The starting design is an antibody Fv modelled against a putative SPP1-family phage head-tail adaptor from Clostridium, with both chains resting on the target's strands and adjoining loops. All the structures and binding effects described here are computed, and none has been measured.

Target sequence: MKIIDSGEFKHPIQIERLSSGVDEDNIPIEGWNDIIPNKIFRAKIKNMNGYEIIVAQGDTSINKKRFYIRYKKDLNLTTKDRIVYNKQFYNITYVSDIEEAHMYYEIVVELVN

Starting design: VH: QVQLQESGPGLVKPSETLSLTCTVSGFSVSEYKLHWVRQAPGKGLEWLGVIFSDVSDAYNTPFTSRLTISVDTSKNQFSLKLSSVTAADTAVYYCARERGRALGHWGQGTLVTVSS VL: EIVLTQSPDFQSVTPKEKVTITCRASQSVGNGLHWYQQKPDQSPKLLIKHASVLQSGIPSRFSGSGSGTDFTLTINSLEAEDAATYYCQQSYNRRQTFGQGTKLEIK

Backbone model:
């Protein structure tokens, strides 16, 4: 597995989950919640490679992104979660612990209209 | 004591950029989600946007092309810039702090008039 | 976008009467609906959060109810100082919205 240079994790994101929980006063809440309260994750963004662009007819890259974040125990990311980045929401379409190495998550997303 | 105070020019010319600052005390601007809300004279409240820290923001959809919210942690301030203003942007502008998903602390508001 | 529609827009009310204000959301907002009071030339004041949780320092004559799409703010035995404009607000999404407001005046 290739080590990602720490300087490449420069893009701030938040990750949200549709869930029930409690607020700071232990009052039940429902809605899109930060998966970790107020946590900002630092992400690397990778452009689609030339093969991916050709298969997608070259015009979907605006709506799709690939994020890398450092592994974090008990995050339990799924495709039901979403990313907040640069004033936009992105639905997660794919997520994996790269090679199950507990070093990086790879997260593919699509822009929410 | 949690306090928020808006400041900035009261008069802005059309097509220019409206720029406001909210100075906070009793907490750090990096600890809470912070909002801008405005109210045109005789009209209702209009949510403009939210920022958390220097990096995570969301804006009301009509404003996404004109609005920037930013944080200055060294001065314990956050700010609003709204470009290309028109008379329709004349309003009282409020800053507010979120707690428990609601806006429990508000500044006193500052009127900004857009006029030639 | 989640639209909040309040009813009525305006109501002239007699002191000591019960007043009911409604807020309808265009889609479910769970319990993520909050109520604010705004008196002339003042900042909004949070009354109730999460549909029904009365905030500290707010008189017990105020109460809130509802979930999902239909919400109600109730003032039991209206007092003269309750003449104000009332707003609902949703925080179900990060992009938030306010209702258009309900103005209460004293007869």
């Amino acid at each position: 597995m290739k080590i990602i240079d720490s300087g490449e994790f420069k893009h701030p994101i938040q990750i949200e989950r549709l869930s029930s929980g409690v607020d700071e006063d232990n009052i039940p809440i429902e809605g899109w919640n930060d998966i970790i309260p107020n946590k900002i994750f630092r992400a690397k963004i990778k452009n689609m490679n030339g093969y991916e662009i050709i298969v997608a007819q070259g015009d979907t890259s605006i709506n799709k992104k690939r994020f890398y974040i450092r592994y974090k125990k008990d995050l339990n990311l799924t495709t039901k979660d979403r990313i907040v980045y640069n004033k936009q929401f992105y639905n997660i379409t794919y997520v994996s612990d790269i090679e199950e190495a507990h070093m990086y998550y790879e997260i593919v997303v699509e822009l929410v209209n | 004591q949690v306090q928020l105070q808006e400041s900035g020019p009261g008069l802005v010319k059309p097509s220019e950029t409206l720029s406001l600052t909210c100075t906070v005390s009793g907490f750090s601007v990096s600890e809470y989600k912070l909002h801008w809300v405005r109210q045109a004279p005789g009209k209702g409240l209009e949510w403009l946007g939210v920022i958390f820290s220097d990096v995570s923001d969301a804006y009301n959809t009509p404003f996404t092309s004109r609005l920037t919210i930013s944080v200055d942690t060294s001065k314990n301030q956050f700010s609003l810039k709204l470009s290309s203003v028109t008379a329709a942007d004349t309003a009282v502008y409020y800053c507010a702090r979120e707690r428990g998903r609601a806006l429990g602390h508000w500044g006193q508001g500052t009127l900004v008039t857009v006029s030639s | 976008e989640i639209v909040l529609t309040q009813s009525p827009d305006f109501q002239s009310v007699t002191p000591k009467e019960k007043v009911t204000i409604t807020c309808r959301a265009s889609q479910s907002v769970g319990n993520g609906l909050h109520w604010y009071q705004q008196k002339p030339d003042q900042s909004p004041k949070l009354l109730i959060k999460h549909a029904s949780v009365l905030q500290s320092g707010i008189p017990s004559r105020f109460s809130g109810s509802g979930s999902g799409t239909d919400f109600t703010l109730t003032i039991n035995s209206l007092e003269a100082e309750d003449a104000a404009t009332y707003y609902c607000q949703q925080s179900y999404n990060r992009r938030q919205t306010f209702g258009q407001g309900t103005k209460l005046e004293i007869k």

Numbering runs sequentially along each chain. Binder residues carry VH or VL, and all others belong to the target.

VH Arg99 and VL Lys49 meet the target's acidic Asp23 to Asp25 stretch, while VH Lys33 and VL Arg94 pair with Asp34. VH Phe52 and VH Val55 cover Ile40, VL Tyr92 lies along Glu30 to Trp32, and VL Arg95 reaches Lys87 and Phe89. This is the first working design, and swaps carry forward only when they improve the prediction.

## Design 1: VH 101 and 104

VH Arg101 hydrogen-bonds to Asn33 and the Trp32 backbone, while VH Gly104 has no lasting target contact. Are VH Arg101Lys and VH Gly104Asp together predicted to strengthen or weaken binding?

Result: Predicted to strengthen it greatly, so both enter the working design. The lysine keeps those bonds and also rests against Ile29, while the aspartate stays off the target. Nonpolar contact along the lysine's stem may help, but neither swap is tested alone.

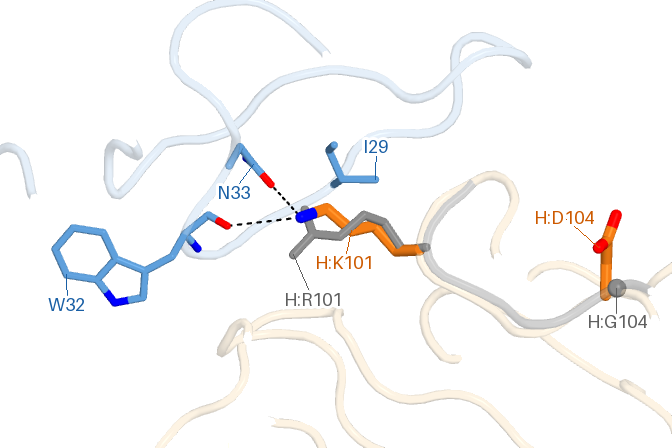
VH Arg101Lys and VH Gly104Asp, with old side chains gray, new ones orange, and target Ile29, Trp32 and Asn33 blue. In every panel, a dashed line is a polar contact in that particular model; some don't hold up in repeat predictions, and the text doesn't count them.

## Design 2: VH 57 and 59

VH Asp57 now hydrogen-bonds to Gln14, and VH Tyr59 leans on Lys87. Quick check on VH Asp57His with VH Tyr59Trp: gain, loss, or wash?

Result: A large predicted loss. Both new rings keep their partners, but VH Lys101 leaves Ile29. The added bulk may shift the fit.

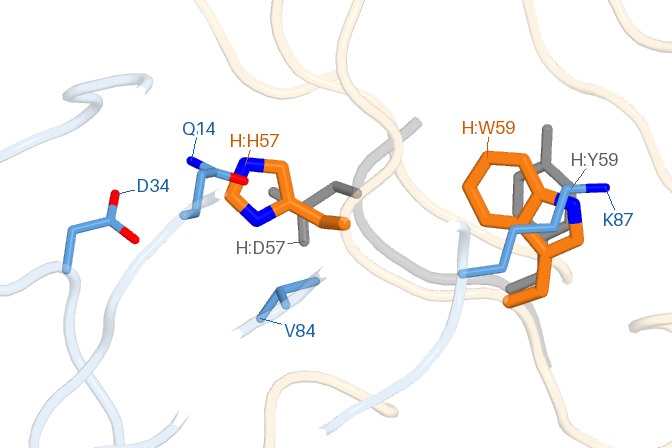
VH Asp57His and VH Tyr59Trp with target Gln14, Asp34, Val84 and Lys87.

## Design 3: VL 31 and 94

VL Asn31 bonds to the backbone of Pro28 and Glu30. VL Arg94 forms salt bridges with Glu16 and Asp34 and touches Val84 and Phe89. Is VL Asn31Trp with VL Arg94Tyr favourable or unfavourable?

Result: Strongly unfavourable in the prediction. The tryptophan only rests on Glu30, and the tyrosine touches Phe89 and hydrogen-bonds to Glu16. Losing the backbone bonds and charge pairs probably outweighs what the rings offer.

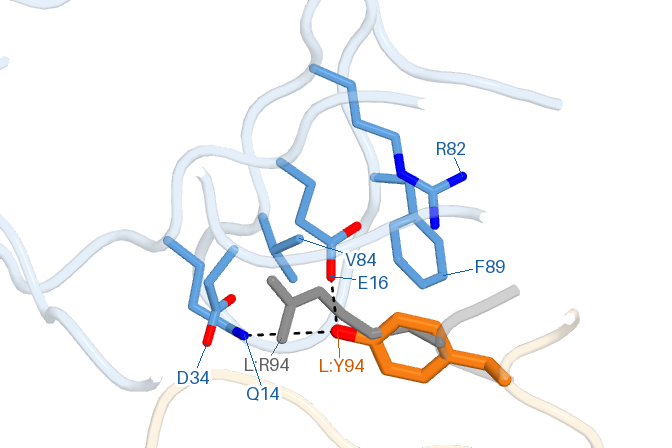
VL Arg94Tyr with target Glu16, Asp34, Val84 and Phe89.

## Design 4: VH 54

VH Asp54 makes no persistent contact with the target. Is VH Asp54Glu predicted to strengthen or weaken binding?

Result: Predicted to weaken it sharply. The glutamate finds no partner either. Elsewhere, VL Arg95 loses its bond to Lys87 and VL Asn93 gains one to Trp32, but nothing local explains the drop.

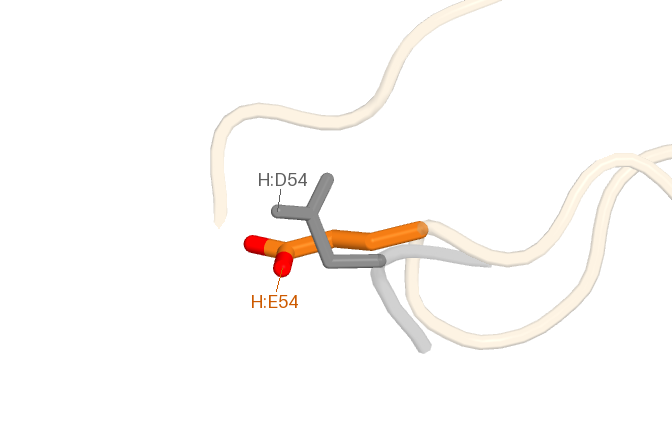
VH Asp54Glu, with no target residue near enough to draw.

## Design 5: VH 52 and 101, VL 32 and 49

VH Phe52 covers Asn38 and Ile40, and VH Lys101 engages Ile29, Trp32 and Asn33. VL Gly32 grazes Glu30, and VL Lys49 pairs with Asp23 and Asp25. Are VH Phe52Leu, VH Lys101Ala, VL Gly32Arg and VL Lys49His a gain, a loss, or a wash?

Result: A large predicted loss, with no reliable placement of the binder. Removing several contacting side chains at once is a plausible cause.

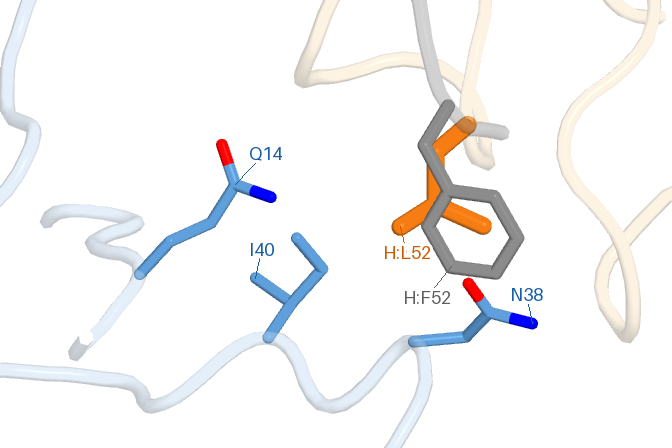
VH Phe52Leu with target Gln14, Asn38 and Ile40.

## Design 6: VH 52 and 100, VL 93 and 95

VH Phe52 covers Asn38 and Ile40, and the VH Gly100 backbone bonds to Glu24. VL Asn93 brushes Trp32, while VL Arg95 holds Phe89 and the Lys87 backbone. Is combining VH Phe52Tyr, VH Gly100Lys, VL Asn93Thr and VL Arg95Tyr favourable or unfavourable?

Result: Predicted to be very unfavourable. VL Tyr95 keeps the arginine's contacts, but VH Tyr52 loses Ile40, VH Lys100 trades Glu24 for Ile29, and VH Lys33 parts from Asp34. Any of these losses could contribute.

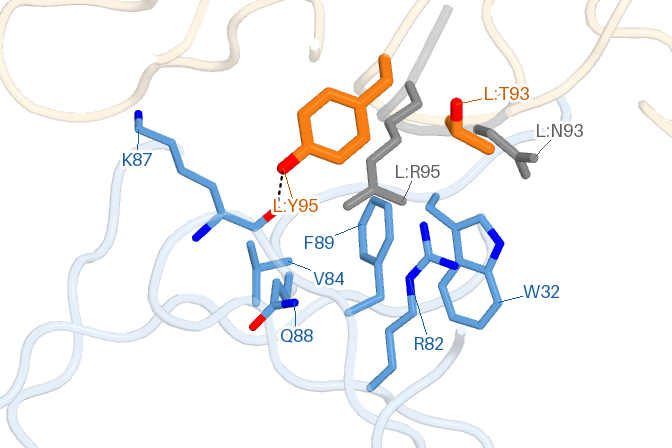
VL Arg95Tyr and VL Asn93Thr with target Trp32, Arg82, Lys87 and Phe89.

## Design 7: VH 53

VH Ser53 only grazes Ile40. Is VH Ser53Gly expected to strengthen or weaken binding?

Result: Predicted to strengthen it, and the swap joins the working design. The glycine still only grazes Ile40, but VH Asp54 now meets Pro12, VH Val55 meets Gln14, and VH Ser56 bonds backbone to backbone with Lys87. Glycine's flexibility probably lets this loop settle closer.

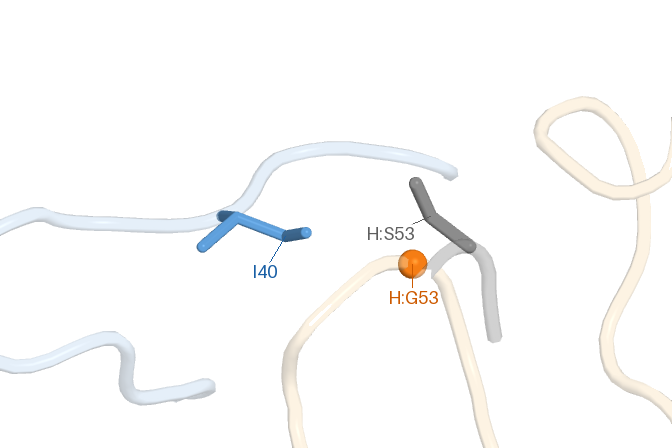
VH Ser53Gly with target Ile40.

## Design 8: VH 54 beside glycine

VH Asp54 now touches Pro12 and forms a salt bridge with Arg42. In this setting, is VH Asp54Glu a gain, a loss, or a wash?

Result: A wash, with predicted binding about the same, so aspartate stays. The glutamate only skims Pro12, Ile40 and Arg42. The contrast with design 4 suggests that its effect depends on the surrounding loop.

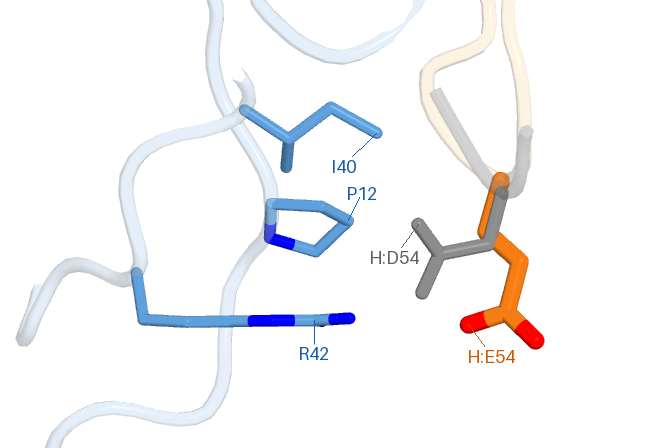
VH Asp54Glu with target Pro12, Ile40 and Arg42.

## Design 9: VH 58

VH Ala58 sits against Phe89. Is VH Ala58Ser favourable or unfavourable for binding?

Result: Unfavourable, as computed. The serine only brushes Val84 and Phe89, and the loop contacts gained in design 7 disappear. In this version of the loop, a hydroxyl may suit that nonpolar patch poorly.

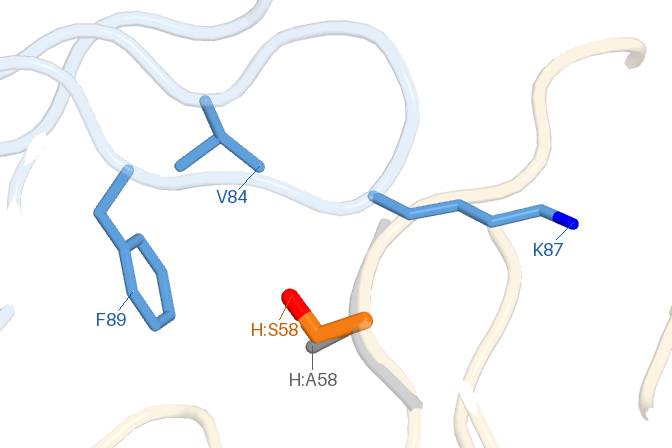
VH Ala58Ser with target Val84, Lys87 and Phe89.

## Design 10: VH 31 and 53

VH Glu31 lightly touches Asn38, as VH Gly53 does Ile40. Are VH Glu31Leu and VH Gly53Pro predicted to strengthen or weaken binding?

Result: Predicted to weaken it greatly, leaving the binder's position uncertain. Rigid proline may forbid the shape that glycine allows, although the leucine could also be responsible.

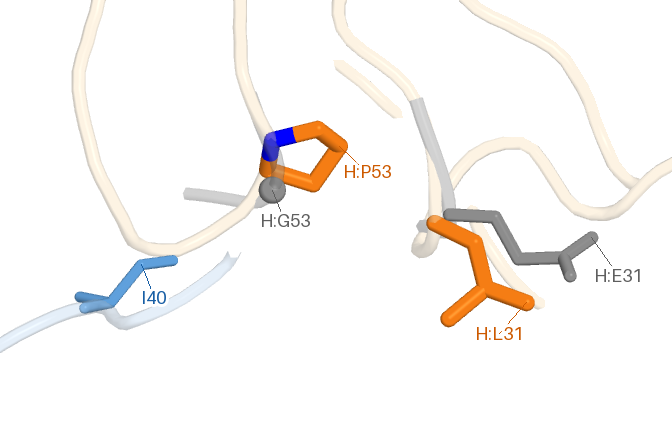
VH Glu31Leu and VH Gly53Pro laid onto the earlier design's pose, with target Ile40.

## Design 11: VH 99, VL 31, 92 and 95

VH Arg99 pairs with Asp25, and VL Asn31 bonds to Pro28 and Glu30. VL Tyr92 spans Leu18 and Glu30 to Trp32, while VL Arg95 holds Lys87 and Phe89. Take VH Arg99Phe, VL Asn31Asp, VL Tyr92Arg and VL Arg95Lys together: gain, loss, or wash?

Result: A heavy predicted loss. VH Phe99 touches Glu24 and Asp25 without a salt bridge, VL Asp31 puts negative charge beside Glu30, VL Arg92 scarcely reaches the target, and VL Lys95 lets go. Poorer charge matching and lost packing probably both matter.

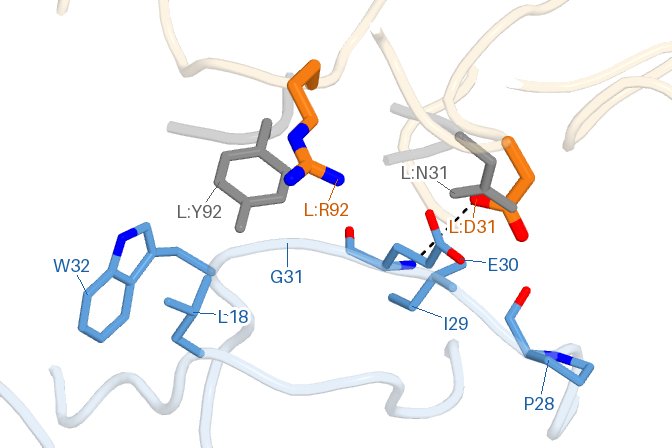
VL Asn31Asp and VL Tyr92Arg with target Leu18, Pro28, Glu30, Gly31 and Trp32.

## Design 12: VH 52 and 101, VL 32 and 95

VH Phe52 still covers Asn38 and Ile40, and VH Lys101 engages Ile29, Trp32 and Asn33. VL Gly32 skims Glu30, and VL Arg95 holds Lys87 and Phe89. Are VH Phe52Tyr, VH Lys101Arg, VL Gly32Pro and VL Arg95Gln jointly favourable or unfavourable?

Result: Predicted to be strongly unfavourable. No dependable bound arrangement emerges, so contacts cannot show which swap is responsible.

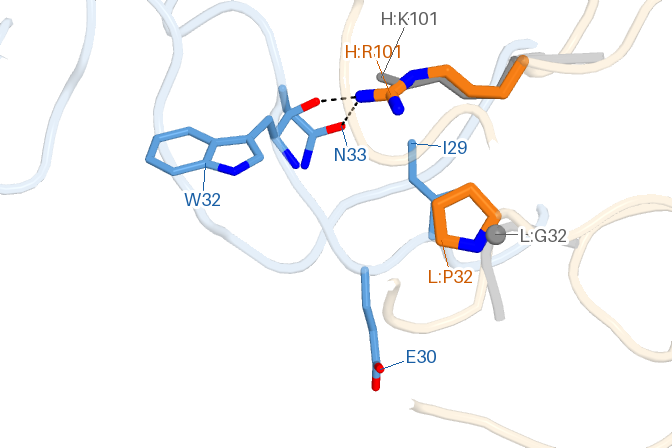
VH Lys101Arg and VL Gly32Pro with target Ile29, Glu30, Trp32 and Asn33.

## Design 13: VL 95

VL Arg95 bonds to the Lys87 backbone and lies against Phe89. Is VL Arg95Tyr alone predicted to strengthen or weaken binding?

Result: Predicted to weaken it greatly. Unlike in design 6, the tyrosine makes no lasting contact, and VH Ala58 also leaves Phe89. Arginine's long, flexible side chain may combine hydrogen bonding and aromatic contact more reliably.

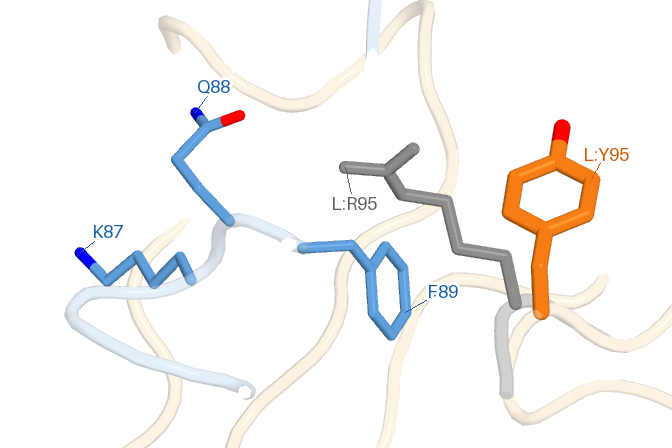
VL Arg95Tyr with target Lys87, Gln88 and Phe89.

## Design 14: VL 30

VL Gly30 just reaches Glu30. Quick check on VL Gly30Tyr: gain, loss, or wash?

Result: A large predicted loss. The new ring rests on Glu30, while VL Tyr92 shifts its packing from Glu30 to Trp32. That exchange hardly explains the drop, so the loop may need glycine's small size or flexibility.

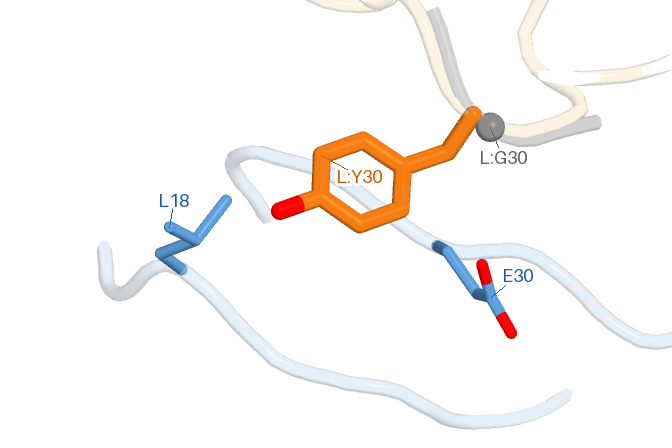
VL Gly30Tyr with target Leu18 and Glu30.

## Design 15: VH 33 and VL 93

VH Lys33 pairs with Asp34, and VL Asn93 brushes Trp32. Is VH Lys33Arg with VL Asn93Gln favourable or unfavourable?

Result: Unfavourable in the prediction. The arginine keeps the salt bridge and adds a bond to Asn38, while the glutamine still brushes Trp32. Bonds from VH Thr64 to Lys87 and VL Arg94 to Gln14 vanish, which may outweigh the addition.

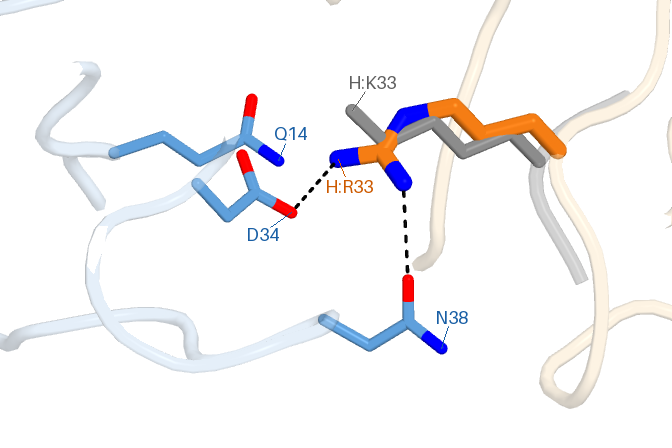
VH Lys33Arg with target Gln14, Asp34 and Asn38.

## Design 16: VH 54, 58 and 59, VL 96

VH Asp54 meets Pro12 and Arg42, VH Ala58 touches Phe89, and VH Tyr59 leans on Lys87. VL Gln96 has no regular target partner. Are VH Asp54Glu, VH Ala58Ser, VH Tyr59Ser and VL Gln96Asn predicted to strengthen or weaken binding?

Result: Predicted to strengthen it, and all four enter the working design. VH Glu54 keeps both partners, while the other three make little or no contact. VH Glu31 gains a backbone bond to Asn38, VH Val55 reaches Ile13, and VL Asn93 bonds to Arg82, although VL Arg94 loses Asp34 and VH Ser56 loses its bond to Lys87. Neither of the first two swaps helps alone, so the combination may reseat the binder.

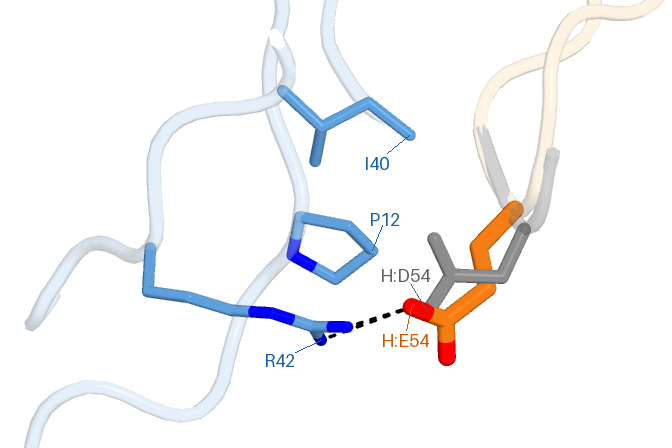
VH Asp54Glu with target Pro12, Ile40 and Arg42.

## Design 17: VH 53 and 56, VL 92 and 94

VH Gly53 grazes Ile40, and VH Ser56 skims Lys87. VL Tyr92 spans Leu18 and Glu30 to Trp32, while VL Arg94 engages Gln14, Glu16, Val84 and Phe89. Are VH Gly53Thr, VH Ser56Trp, VL Tyr92His and VL Arg94Leu a gain, a loss, or a wash?

Result: A large predicted loss, with no trustworthy model of the complex. Replacing two well-connected VL residues while crowding the VH loop may be too disruptive.

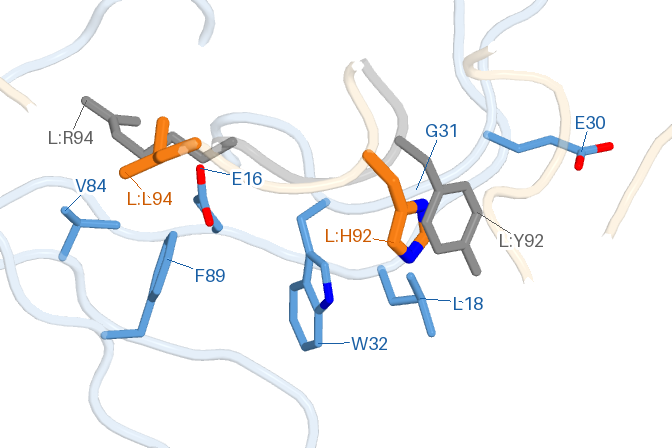
VL Arg94Leu and VL Tyr92His with target Glu16, Leu18, Glu30, Trp32 and Phe89.

## Design 18: VH 54 and 58

VH Glu54 touches Pro12 and pairs with Arg42, while VH Ser58 brushes Lys87. Is reverting them, through VH Glu54Asp and VH Ser58Ala, favourable or unfavourable?

Result: Predicted to be unfavourable. The aspartate keeps Arg42 but loses Pro12, and the alanine only skims Lys87 and Phe89. VL Arg94 regains Asp34, but VH Glu31 loses its bond to Asn38 and VH Val55 leaves Ile13 and Gln14. The glutamate, the serine or both therefore seem to help alongside VH Ser59 and VL Asn96.

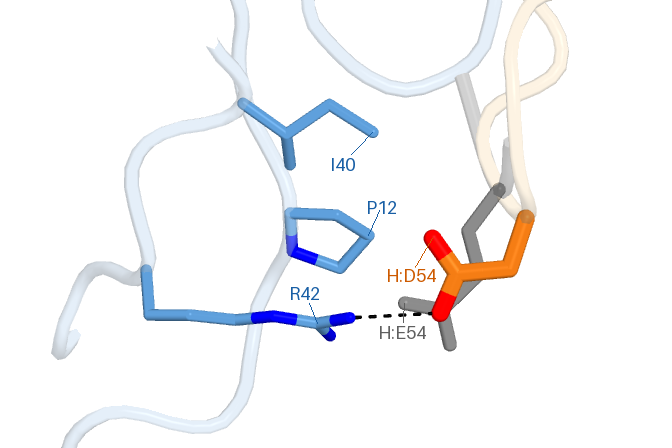
VH Glu54Asp with target Pro12, Ile40 and Arg42.

## What the target wants

Design 16 is the best overall and is predicted to bind far better than the start. It carries VH Ser53Gly, VH Asp54Glu, VH Ala58Ser, VH Tyr59Ser, VH Arg101Lys, VH Gly104Asp and VL Gln96Asn.

Final design: VH: QVQLQESGPGLVKPSETLSLTCTVSGFSVSEYKLHWVRQAPGKGLEWLGVIFGEVSDSSNTPFTSRLTISVDTSKNQFSLKLSSVTAADTAVYYCARERGKALDHWGQGTLVTVSS VL: EIVLTQSPDFQSVTPKEKVTITCRASQSVGNGLHWYQQKPDQSPKLLIKHASVLQSGIPSRFSGSGSGTDFTLTINSLEAEDAATYYCQQSYNRRNTFGQGTKLEIK

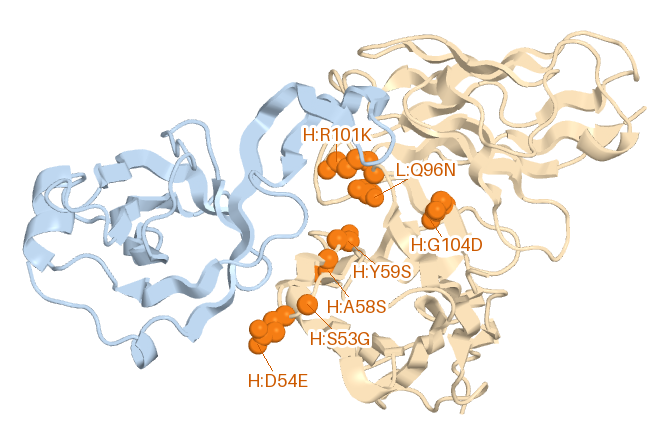
The final complex, with the target pale blue, the binder pale orange, and side chains that differ from the start as orange spheres.

The predictions favour positive side chains facing the target's acids: VH Lys33 at Asp34, VH Arg99 at Asp25, VL Lys49 at Asp23 and Asp25, and VL Arg94 at Glu16. Exposed target backbone takes hydrogen bonds from VH Lys101, VL Asn31 and VL Arg95. Aromatic and nonpolar side chains supply the packing, with VH Phe52 and VH Val55 around Ile40 and VL Tyr92 over Leu18. Of these positions, only VL 95 is tested alone, so the case for the rest comes from contacts and combined swaps.

The predictions also favour glycine at VH 53 and VL 30. Glutamate at VH 54, facing Arg42, is favoured as part of a set with serines at VH 58 and VH 59 and asparagine at VL 96. They argue against adding bulky rings or proline to the contact loops, giving up the interface arginines, and placing an acid beside the target's Glu30.